Shaping a nanobody against a halobacterial output domain

The binder, a nanobody, covers a surface of helices and strands on an archaeal halobacterial output domain-containing protein. This surface combines a patch of leucine, valine and alanine side chains with acidic residues and arginines.

Target sequence: MTEQEGRFLVTHADAESAVLKDVDRGQVHTLAENPGVEEQEVIEGTVAPEPPMEVQYRLVDFESRCRLSVEHSAEPPTKQERDIAAEQPEGELTTRERAGTGELHVLTVPDAETEAAVEDVLDDEGTLARAARLGVNRVEIRSDDGVVSVRYLP

Starting nanobody: QVQLQESGGGLVQAGGSLRLSCAASGHTLRYYIVGWFRQAPGKEREFVGAIRWSSGSTSYADSVKDRFTISRDNAKNTVYLEMNNLKPEDTAVYYCAAILSFNGPVFDPDEAYYWGQGTQVTVSS

Predicted structure:
């Protein structure tokens, strides 16, 4: 019933409304009006329930606002990424922390399924939410011959 | 987008069995981790168990480990929760959830982005 500070991913936005997902708590906030936010933005700010029903919210204030990018790179997976993929079974995932901010996720798939796996990542809201939780601005996907690398980068 | 639908809930006497289904559409589950969660009235949502589709690897909460089994059917794009020796404390709404394997494990509800609507399981004494 009170104001809530948080980090919010804008999952939907049009001229009339927006939907914010709190990426740390998982709560979804439908805004009564769109104050000018756009899909794929991450808002660090405060929301409050909108009277009288308090089922919708308003964006009270924000400290920061940035747009996430998710791109399939023309660059191939790195040697490290290919080595990781070669040492794990098909369908398995390895994660690595990066020095500083971000993560590296390497999945091994059958060669013929490489493009489909990339499309799954490009379409996945969970990937955007993870990027927001990590405090990064960019997701870069590299792929080749059954190696799919999802790179969470500042 | 993955869409999930649970089924198979109902009323059962203590000691009985039920099998829940979680059918997926929109994508195959091949690169997903699928988890089962439950929520009884007035309680927090509780992890029950999960399966990584690609390997078939499973994990379970201690409270259900010897009684519940998770399996998958590739042809039907469906995950099952087989519940045996049911107890009144197993009464809850059961949810399935999925996370793309690229996003890590399912056991953190904040990582599980796709949820079903739930199916009620009621165990009478």
């Amino acid at each position: 019933m009170t104001e809530q500070e948080g980090r919010f991913l804008v999952t939907h936005a049009d001229a009339e409304s927006a939907v914010l997902k709190d990426v740390d708590r998982g709560q979804v906030h439908t805004l009564a009006e769109n104050p000018g936010v756009e899909e794929q933005e991450v808002i660090e700010g405060t929301v409050a329930p909108e009277p009288p029903m308090e089922v919708q919210y308003r964006l009270v204030d924000f400290e920061s606002r940035c747009r996430l990018s998710v791109e399939h790179s023309a660059e191939p997976p790195t040697k490290q990424e290919r080595d990781i993929a070669a040492e794990q079974p098909e369908g398995e995932l390895t994660t690595r922390e990066r020095a500083g901010t971000g993560e590296l996720h390497v999945l091994t798939v059958p060669d013929a399924e490489t493009e489909a796996a990339v499309e799954d990542v490009l379409d996945d809201e969970g990937t955007l939410a993870r990027a927001a939780r990590l405090g990064v601005n960019r997701v870069e996907i590299r792929s080749d011959d059954g190696v799919v690398s999802v790179r969470y980068l500042p | 987008q993955v869409q999930l639908q649970e089924s198979g809930g109902g009323l059962v006497q203590a000691g009985g069995s039920l099998r829940l289904s979680c059918a997926a559409s929109g994508h195959t589950l091949r690169y997903y981790i699928v988890g089962w969660f439950r929520q009884a009235p007035g309680k927090e949502r509780e992890f029950v168990g999960a399966i990584r589709w690609s390997s078939g690897s499973t994990s379970y909460a201690d409270s259900v480990k010897d009684r519940f089994t998770i399996s998958r059917d590739n042809a039907k794009n469906t995950v099952y929760l087989e519940m045996n020796n049911l107890k009144p404390e197993d009464t809850a709404v059961y949810y399935c959830a999925a996370i793309l394997s690229f996003n890590g494990p399912v056991f953190d509800p904040d990582e599980a982005y796709y949820w079903g609507q739930g199916t009620q399981v009621t165990v009478s004494s």

The structures and binding effects described here may be plausible, but all are computed, not measured. Numbering runs sequentially along each chain, without an antibody scheme, and CDR1, CDR2 and CDR3 are the nanobody's binding loops. Each variant is made from, and compared with, the working design, meaning the best so far.

1. Is the target predicted to be bound less tightly after Y114L? Prediction: yes, less tightly. Y114 in CDR3 hydrogen-bonds to target D124. Leucine has no hydroxyl to offer that carboxylate, which may explain why the variant has no reliably modelled position on the target.

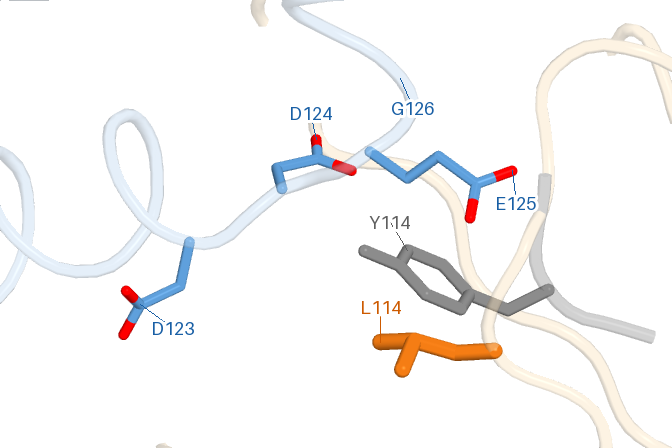
Y114L near target D124 and E125, with the old side chain gray, the new one orange and target residues blue. These views use one predicted model apiece and draw its polar contacts as dashes; the discussion ignores those that don't recur across predictions.

2. Is the F102L/D110N variant expected to be a stronger binder? Prediction: no, a weaker one. In CDR3, F102 rests against target L107, A117, V121, V148 and V150, and its backbone hydrogen-bonds to target H105. The backbone of binder D110 bonds to target R133. Leucine may fill the hydrophobic patch less well, but the new contacts are uncertain and either mutation could be responsible.

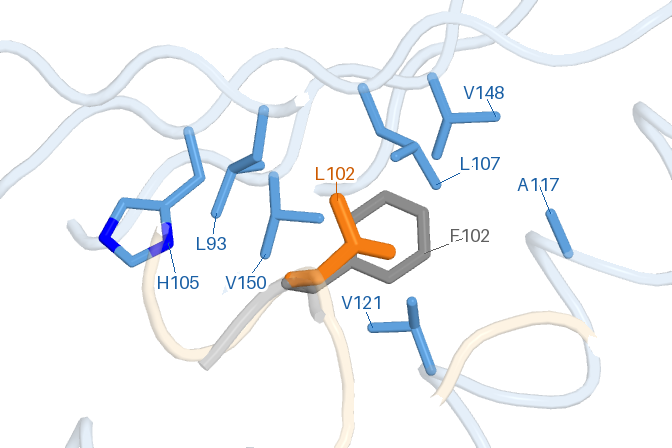
F102L among target L107, A117, V121, V148 and V150.

3. Does F102Y/G104N sacrifice computed binding strength? Prediction: no, strength is roughly preserved. In CDR3, Y102 keeps target L107 and A117 but trades its other contacts for V109 and D120. N104 hydrogen-bonds to target R130, which glycine only grazes. Binder P105 gains target L93 and T95, while binder H27 loses its bond to target D120. Gains and losses appear to cancel, and the working design stays unchanged.

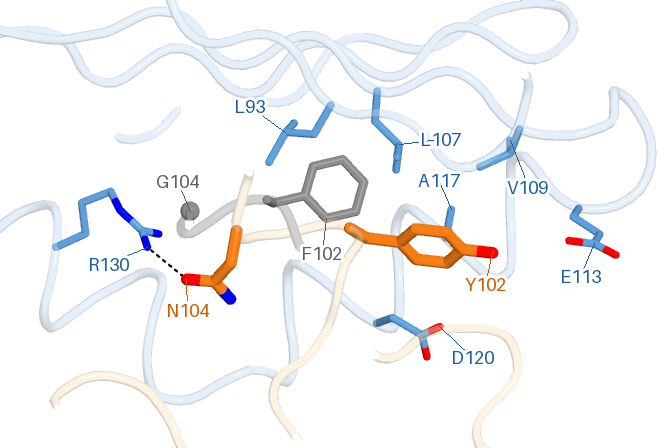
F102Y/G104N with target L107, V109, A117, D120 and R130.

4. How does R30P/D110S rate as a modification? Prediction: harmful, most likely. Proline removes the salt bridge from R30 in CDR1 to target E113 and could distort the loop. Binder D110 meets target R133 through its backbone, which serine could also do. That points toward R30P, though the mutations are not separated and the variant cannot be placed with confidence.

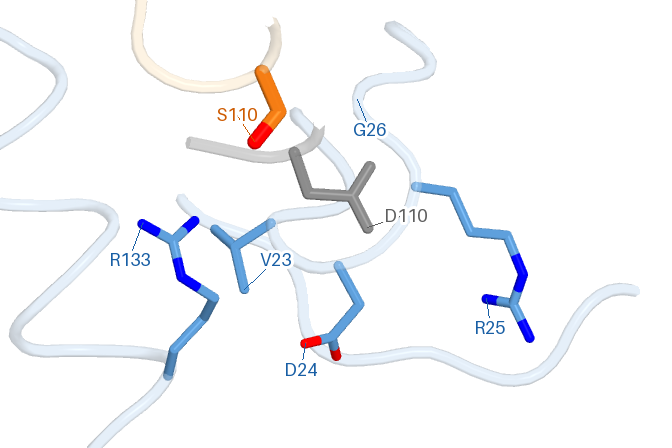
D110S near target D24 and R133.

5. Is a looser hold on the target expected after S54Y/N103L? Prediction: no, it is about equally tight. In CDR2, Y54 exchanges serine's hydrogen bond to the target G91 backbone for broader packing over E90, G91 and P110. In CDR3, L103 gives up hydrogen bonds to target D124 and T127, lies against G126 and R130, and keeps its backbone bond to R130. Packing may compensate for the lost polar contacts. Neither mutation is carried forward.

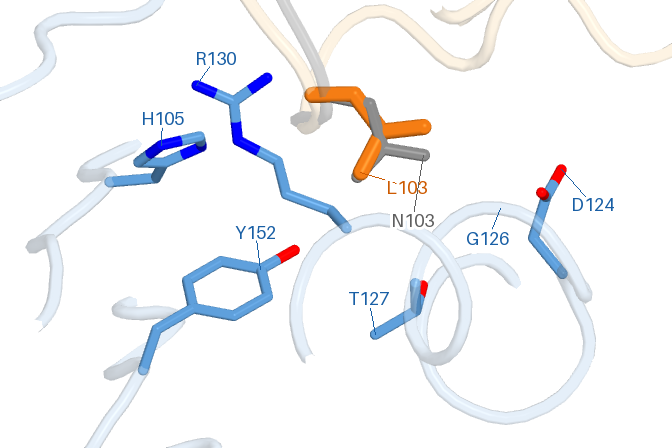
N103L beside target D124, G126, T127 and R130.

6. Is L100K predicted to make a stronger binder? Prediction: no, it makes a weaker one. L100 in CDR3 sits against target D120, V121 and D124. Those acids might seem to invite lysine, yet no dependable complex emerges. The position probably needs nonpolar packing more than an opposite charge.

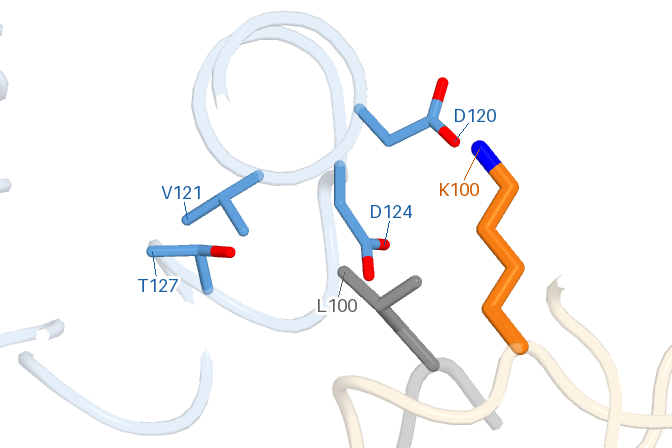
L100K with target D120, V121 and D124.

7. Does Y114F sacrifice modelled binding strength? Prediction: yes, strength is sacrificed. Phenylalanine keeps the ring but lacks the hydroxyl that bonds to target D124, and the binder's placement becomes uncertain. Together with Y114L, this suggests that the hydrogen bond matters and hydrophobic bulk cannot replace it.

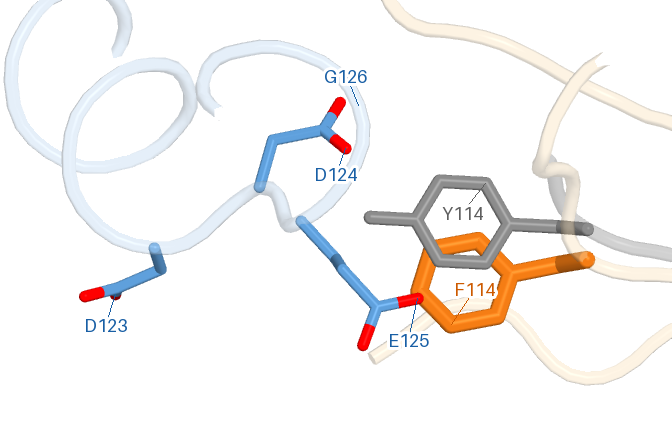
Y114F beside target D123, D124, E125 and G126.

8. How does G104I rate as a change to the binder? Prediction: beneficial, most likely. Like glycine before it, I104 only brushes target L93, so its own contacts do not explain the gain. Binder P105 now settles against target L93 and T95, and binder Q1 meets target E125. The branched side chain may favor a useful CDR3 shape. G104I joins the working design.

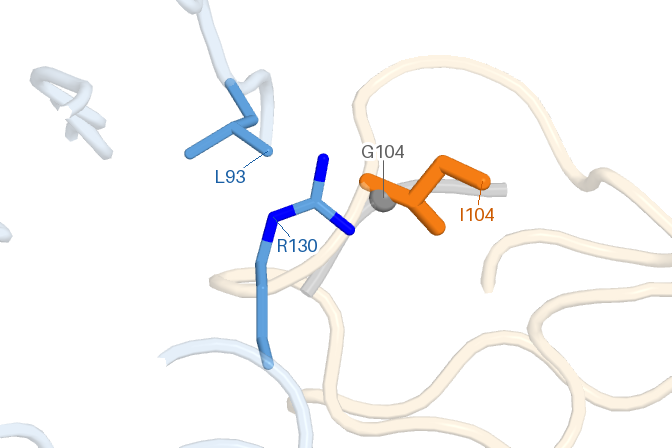
G104I near target L93 and R130.

9. Will the modelled target be bound less tightly after Y113W? Prediction: yes, far less tightly. Y113 in CDR3 lies against target K21, E125, G126 and A129 and hydrogen-bonds to E125. Tryptophan is larger and lacks the hydroxyl, so it may fit poorly, though there is no trustworthy structure to confirm this.

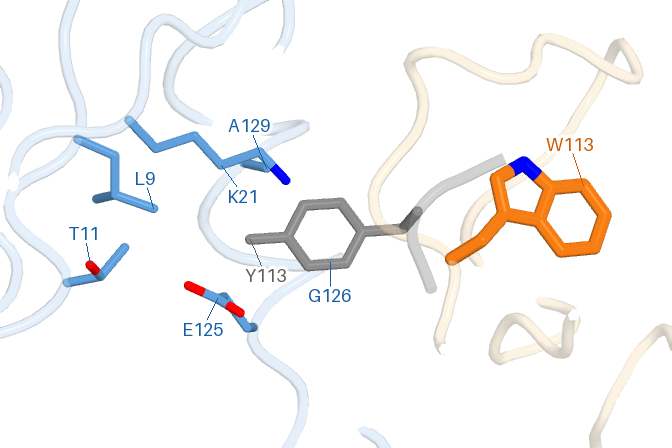
Y113W among target K21, E125, G126 and A129.

10. Is the Y113M variant computed to be a stronger binder? Prediction: no, a much weaker one. Methionine supplies neither tyrosine's flat ring nor its hydroxyl for target E125, and again the binding arrangement is unresolved. With both a bulkier and a more flexible replacement faring badly, the site seems to prefer tyrosine's combination of shape and polarity.

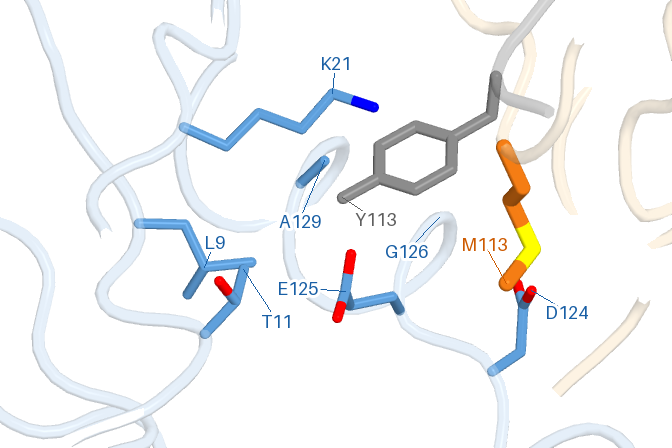
Y113M, superimposed on the earlier design's pose, with target K21, E125, G126 and A129.

11. Does Y31F/N103D cost predicted binding strength? Prediction: no, strength improves. In CDR1, F31 loses tyrosine's hydrogen bond to target E113 and its contact with L107, but adds A116 and D120 along the helix. In CDR3, D103 keeps the backbone bond to target R130, loses the bonds to D124 and T127, and puts a negative charge near D124. That looks unfavorable, so the ring's packing may supply the gain, although neither mutation is tested alone. Both are carried forward.

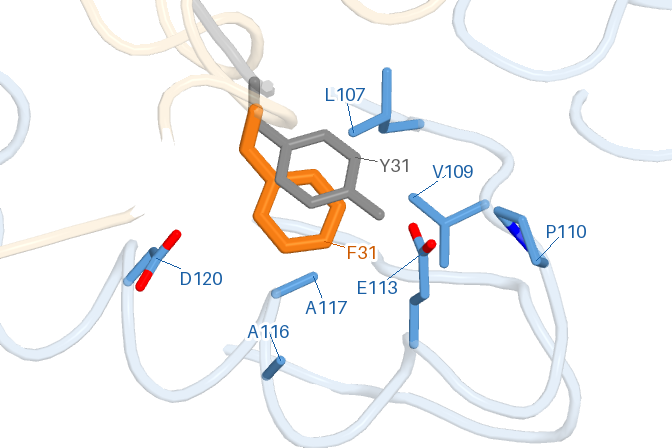
Y31F with target V109, E113, A116, A117 and D120.

12. How should D103N/I104F be rated? Prediction: very harmful, most likely. Restoring asparagine removes the like charge near target D124, while phenylalanine replaces an isoleucine that only skims target L93 and R130. The new contacts cannot be assigned reliably. Since N103 accompanies I104 in an earlier working design, the large ring is the likelier cause, perhaps by disturbing CDR3.

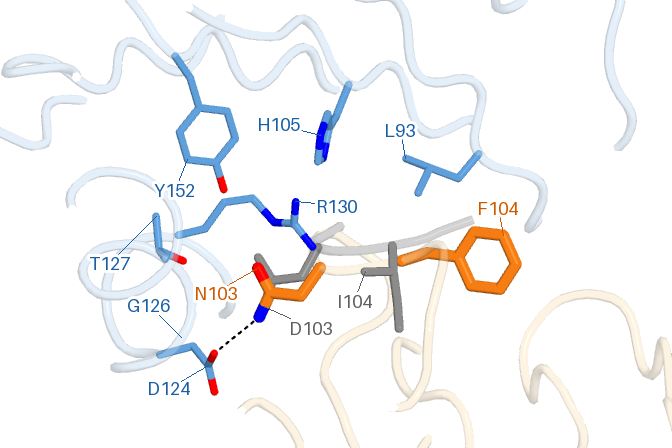
D103N/I104F near target L93, D124, T127 and R130.

13. Is the target expected to be held less tightly after S54L? Prediction: no, more tightly. In CDR2, L54 gives up serine's hydrogen bond to the target G91 backbone but still touches G91 and reaches V109 and P110. Elsewhere, binder S101 gains target L107 and binder L100 loses target D120. Covering nonpolar surface seems to outweigh the lost bond. S54L enters the working design.

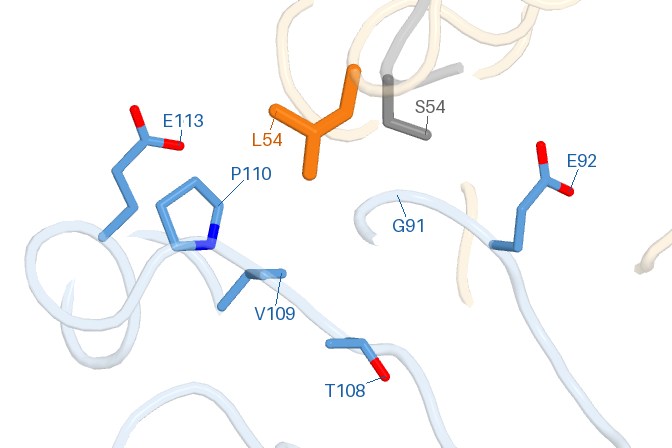
S54L beside target G91, V109 and P110.

14. Is T28E/S55K/Y114L predicted to give a stronger binder? Prediction: no, a far weaker one. T28E puts an acid in CDR1 near target D120. S55K replaces a CDR2 serine that touches target G91 and hydrogen-bonds to E92. Y114L, already unfavorable alone, removes the tyrosine bonded to target D124 and the E125 backbone. All three could contribute, and no convincing complex is available to distinguish them.

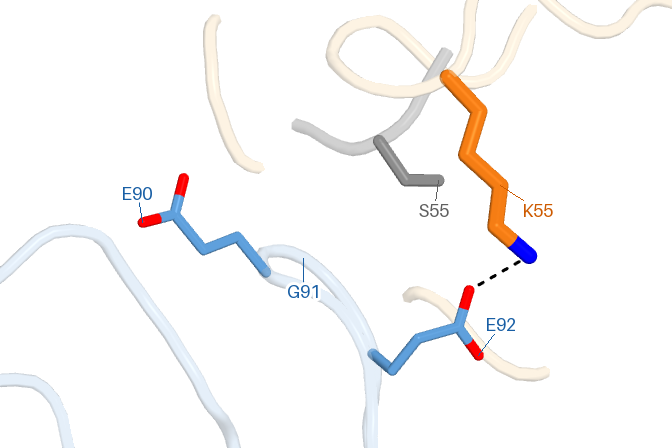
S55K near target E90, G91 and E92.

15. Does F31W/S55G/D103E sacrifice expected binding strength? Prediction: yes, a great deal. Binder W31 keeps most of phenylalanine's contacts, trading target A116 for P110. Binder G55 loses serine's hold on target G91 and E92. Binder E103 gains a salt bridge to target R130 and hydrogen bonds to T127 and Y152, but remains near the like-charged D124. The cause is not isolated, though the added polar contacts evidently fail to offset the costs.

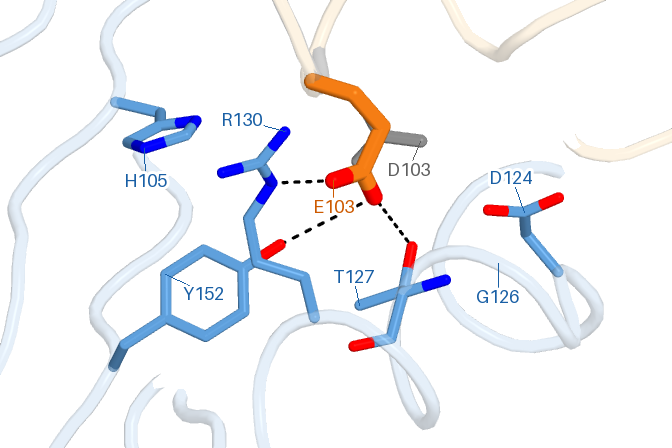
D103E among target D124, T127, R130 and Y152.

16. How does S101L/F107S/D110S rate as a modification to CDR3? Prediction: beneficial, most likely. Where serine touches target L107, L101 spans L93, L107 and V121 and makes a backbone hydrogen bond to H105. Binder position 107 has no lasting contact before or after. Binder S110 makes a backbone bond to target R133, which D110 by now lacks. Leucine's fit to the hydrophobic patch is a plausible explanation, but the three mutations are tested and carried forward together.

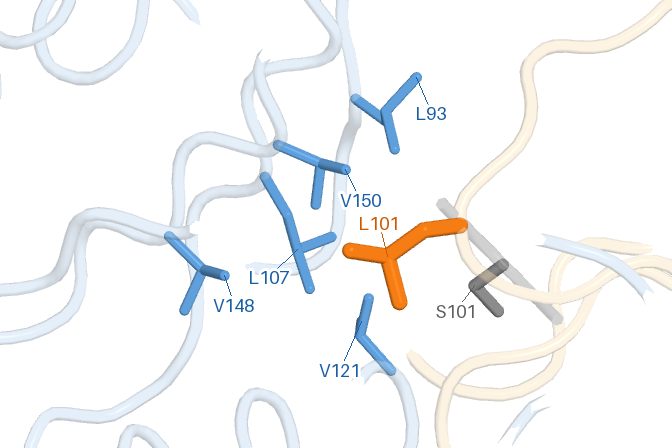
S101L with target L93, L107 and V121.

17. Is the target predicted to be bound less tightly after F102V? Prediction: yes, far less tightly. In the working design, F102 lies against target H105 and R130. V102 instead contacts target L93, L107, V121 and V150 and bonds to H105 through its backbone, much as binder L101 does before the mutation. Binder S55 and S57 lose their hydrogen bonds to target E92. This suggests that CDR3 shifts at the expense of CDR2.

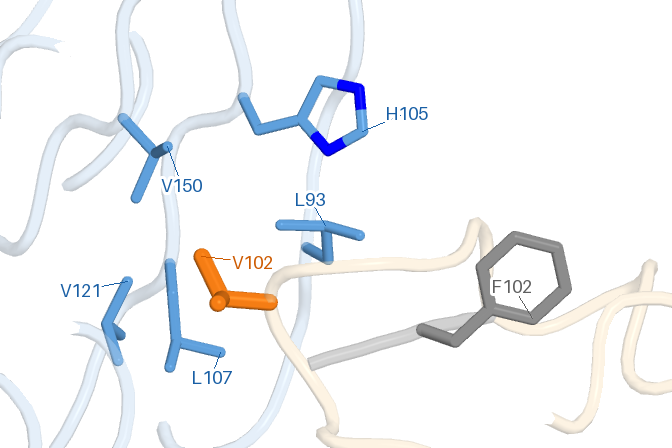
F102V, with the previous binder superimposed on the new pose, near target L93, H105, L107, V121 and V150.

The best design overall is variant 16, which carries Y31F/S54L/S101L/N103D/G104I/F107S/D110S. It is predicted to bind far better than the starting nanobody, and its interface is modelled with confidence.

Final sequence: QVQLQESGGGLVQAGGSLRLSCAASGHTLRFYIVGWFRQAPGKEREFVGAIRWLSGSTSYADSVKDRFTISRDNAKNTVYLEMNNLKPEDTAVYYCAAILLFDIPVSDPSEAYYWGQGTQVTVSS

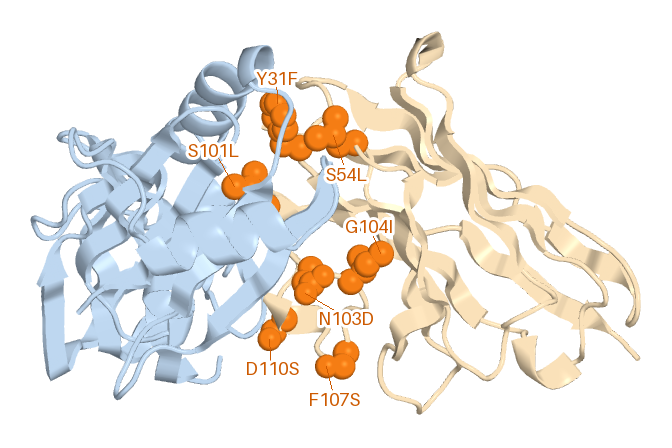
The final complex, with the target pale blue, the binder pale orange and side chains that differ from the start as orange spheres.

Against this target, the predictions favor nonpolar side chains in all three binder loops. F31 lies along the target helix from E113 to A117, and L54 covers target G91 and V109. L100 and L101 together cover target L93, L107 and V121, while F102 rests on target H105 and R130. Isoleucine is favored at binder position 104, perhaps for loop shape.

They also favor keeping the polar contacts around this packing. Binder Y113 and Y114 have the clearest support, hydrogen-bonding to target E125 and D124. The best design also pairs binder H27 with target D120, binder R30 with target E113, binder R52, S55 and S57 with target E92, and binder E111 with target R130 and R133.

In the binder, the predictions disfavor replacing Y113 or Y114, putting lysine at 100, or shrinking F102 to valine. Proline at 30, phenylalanine at 104 and replacements of S55 are also best avoided, although that evidence comes only from combined mutations.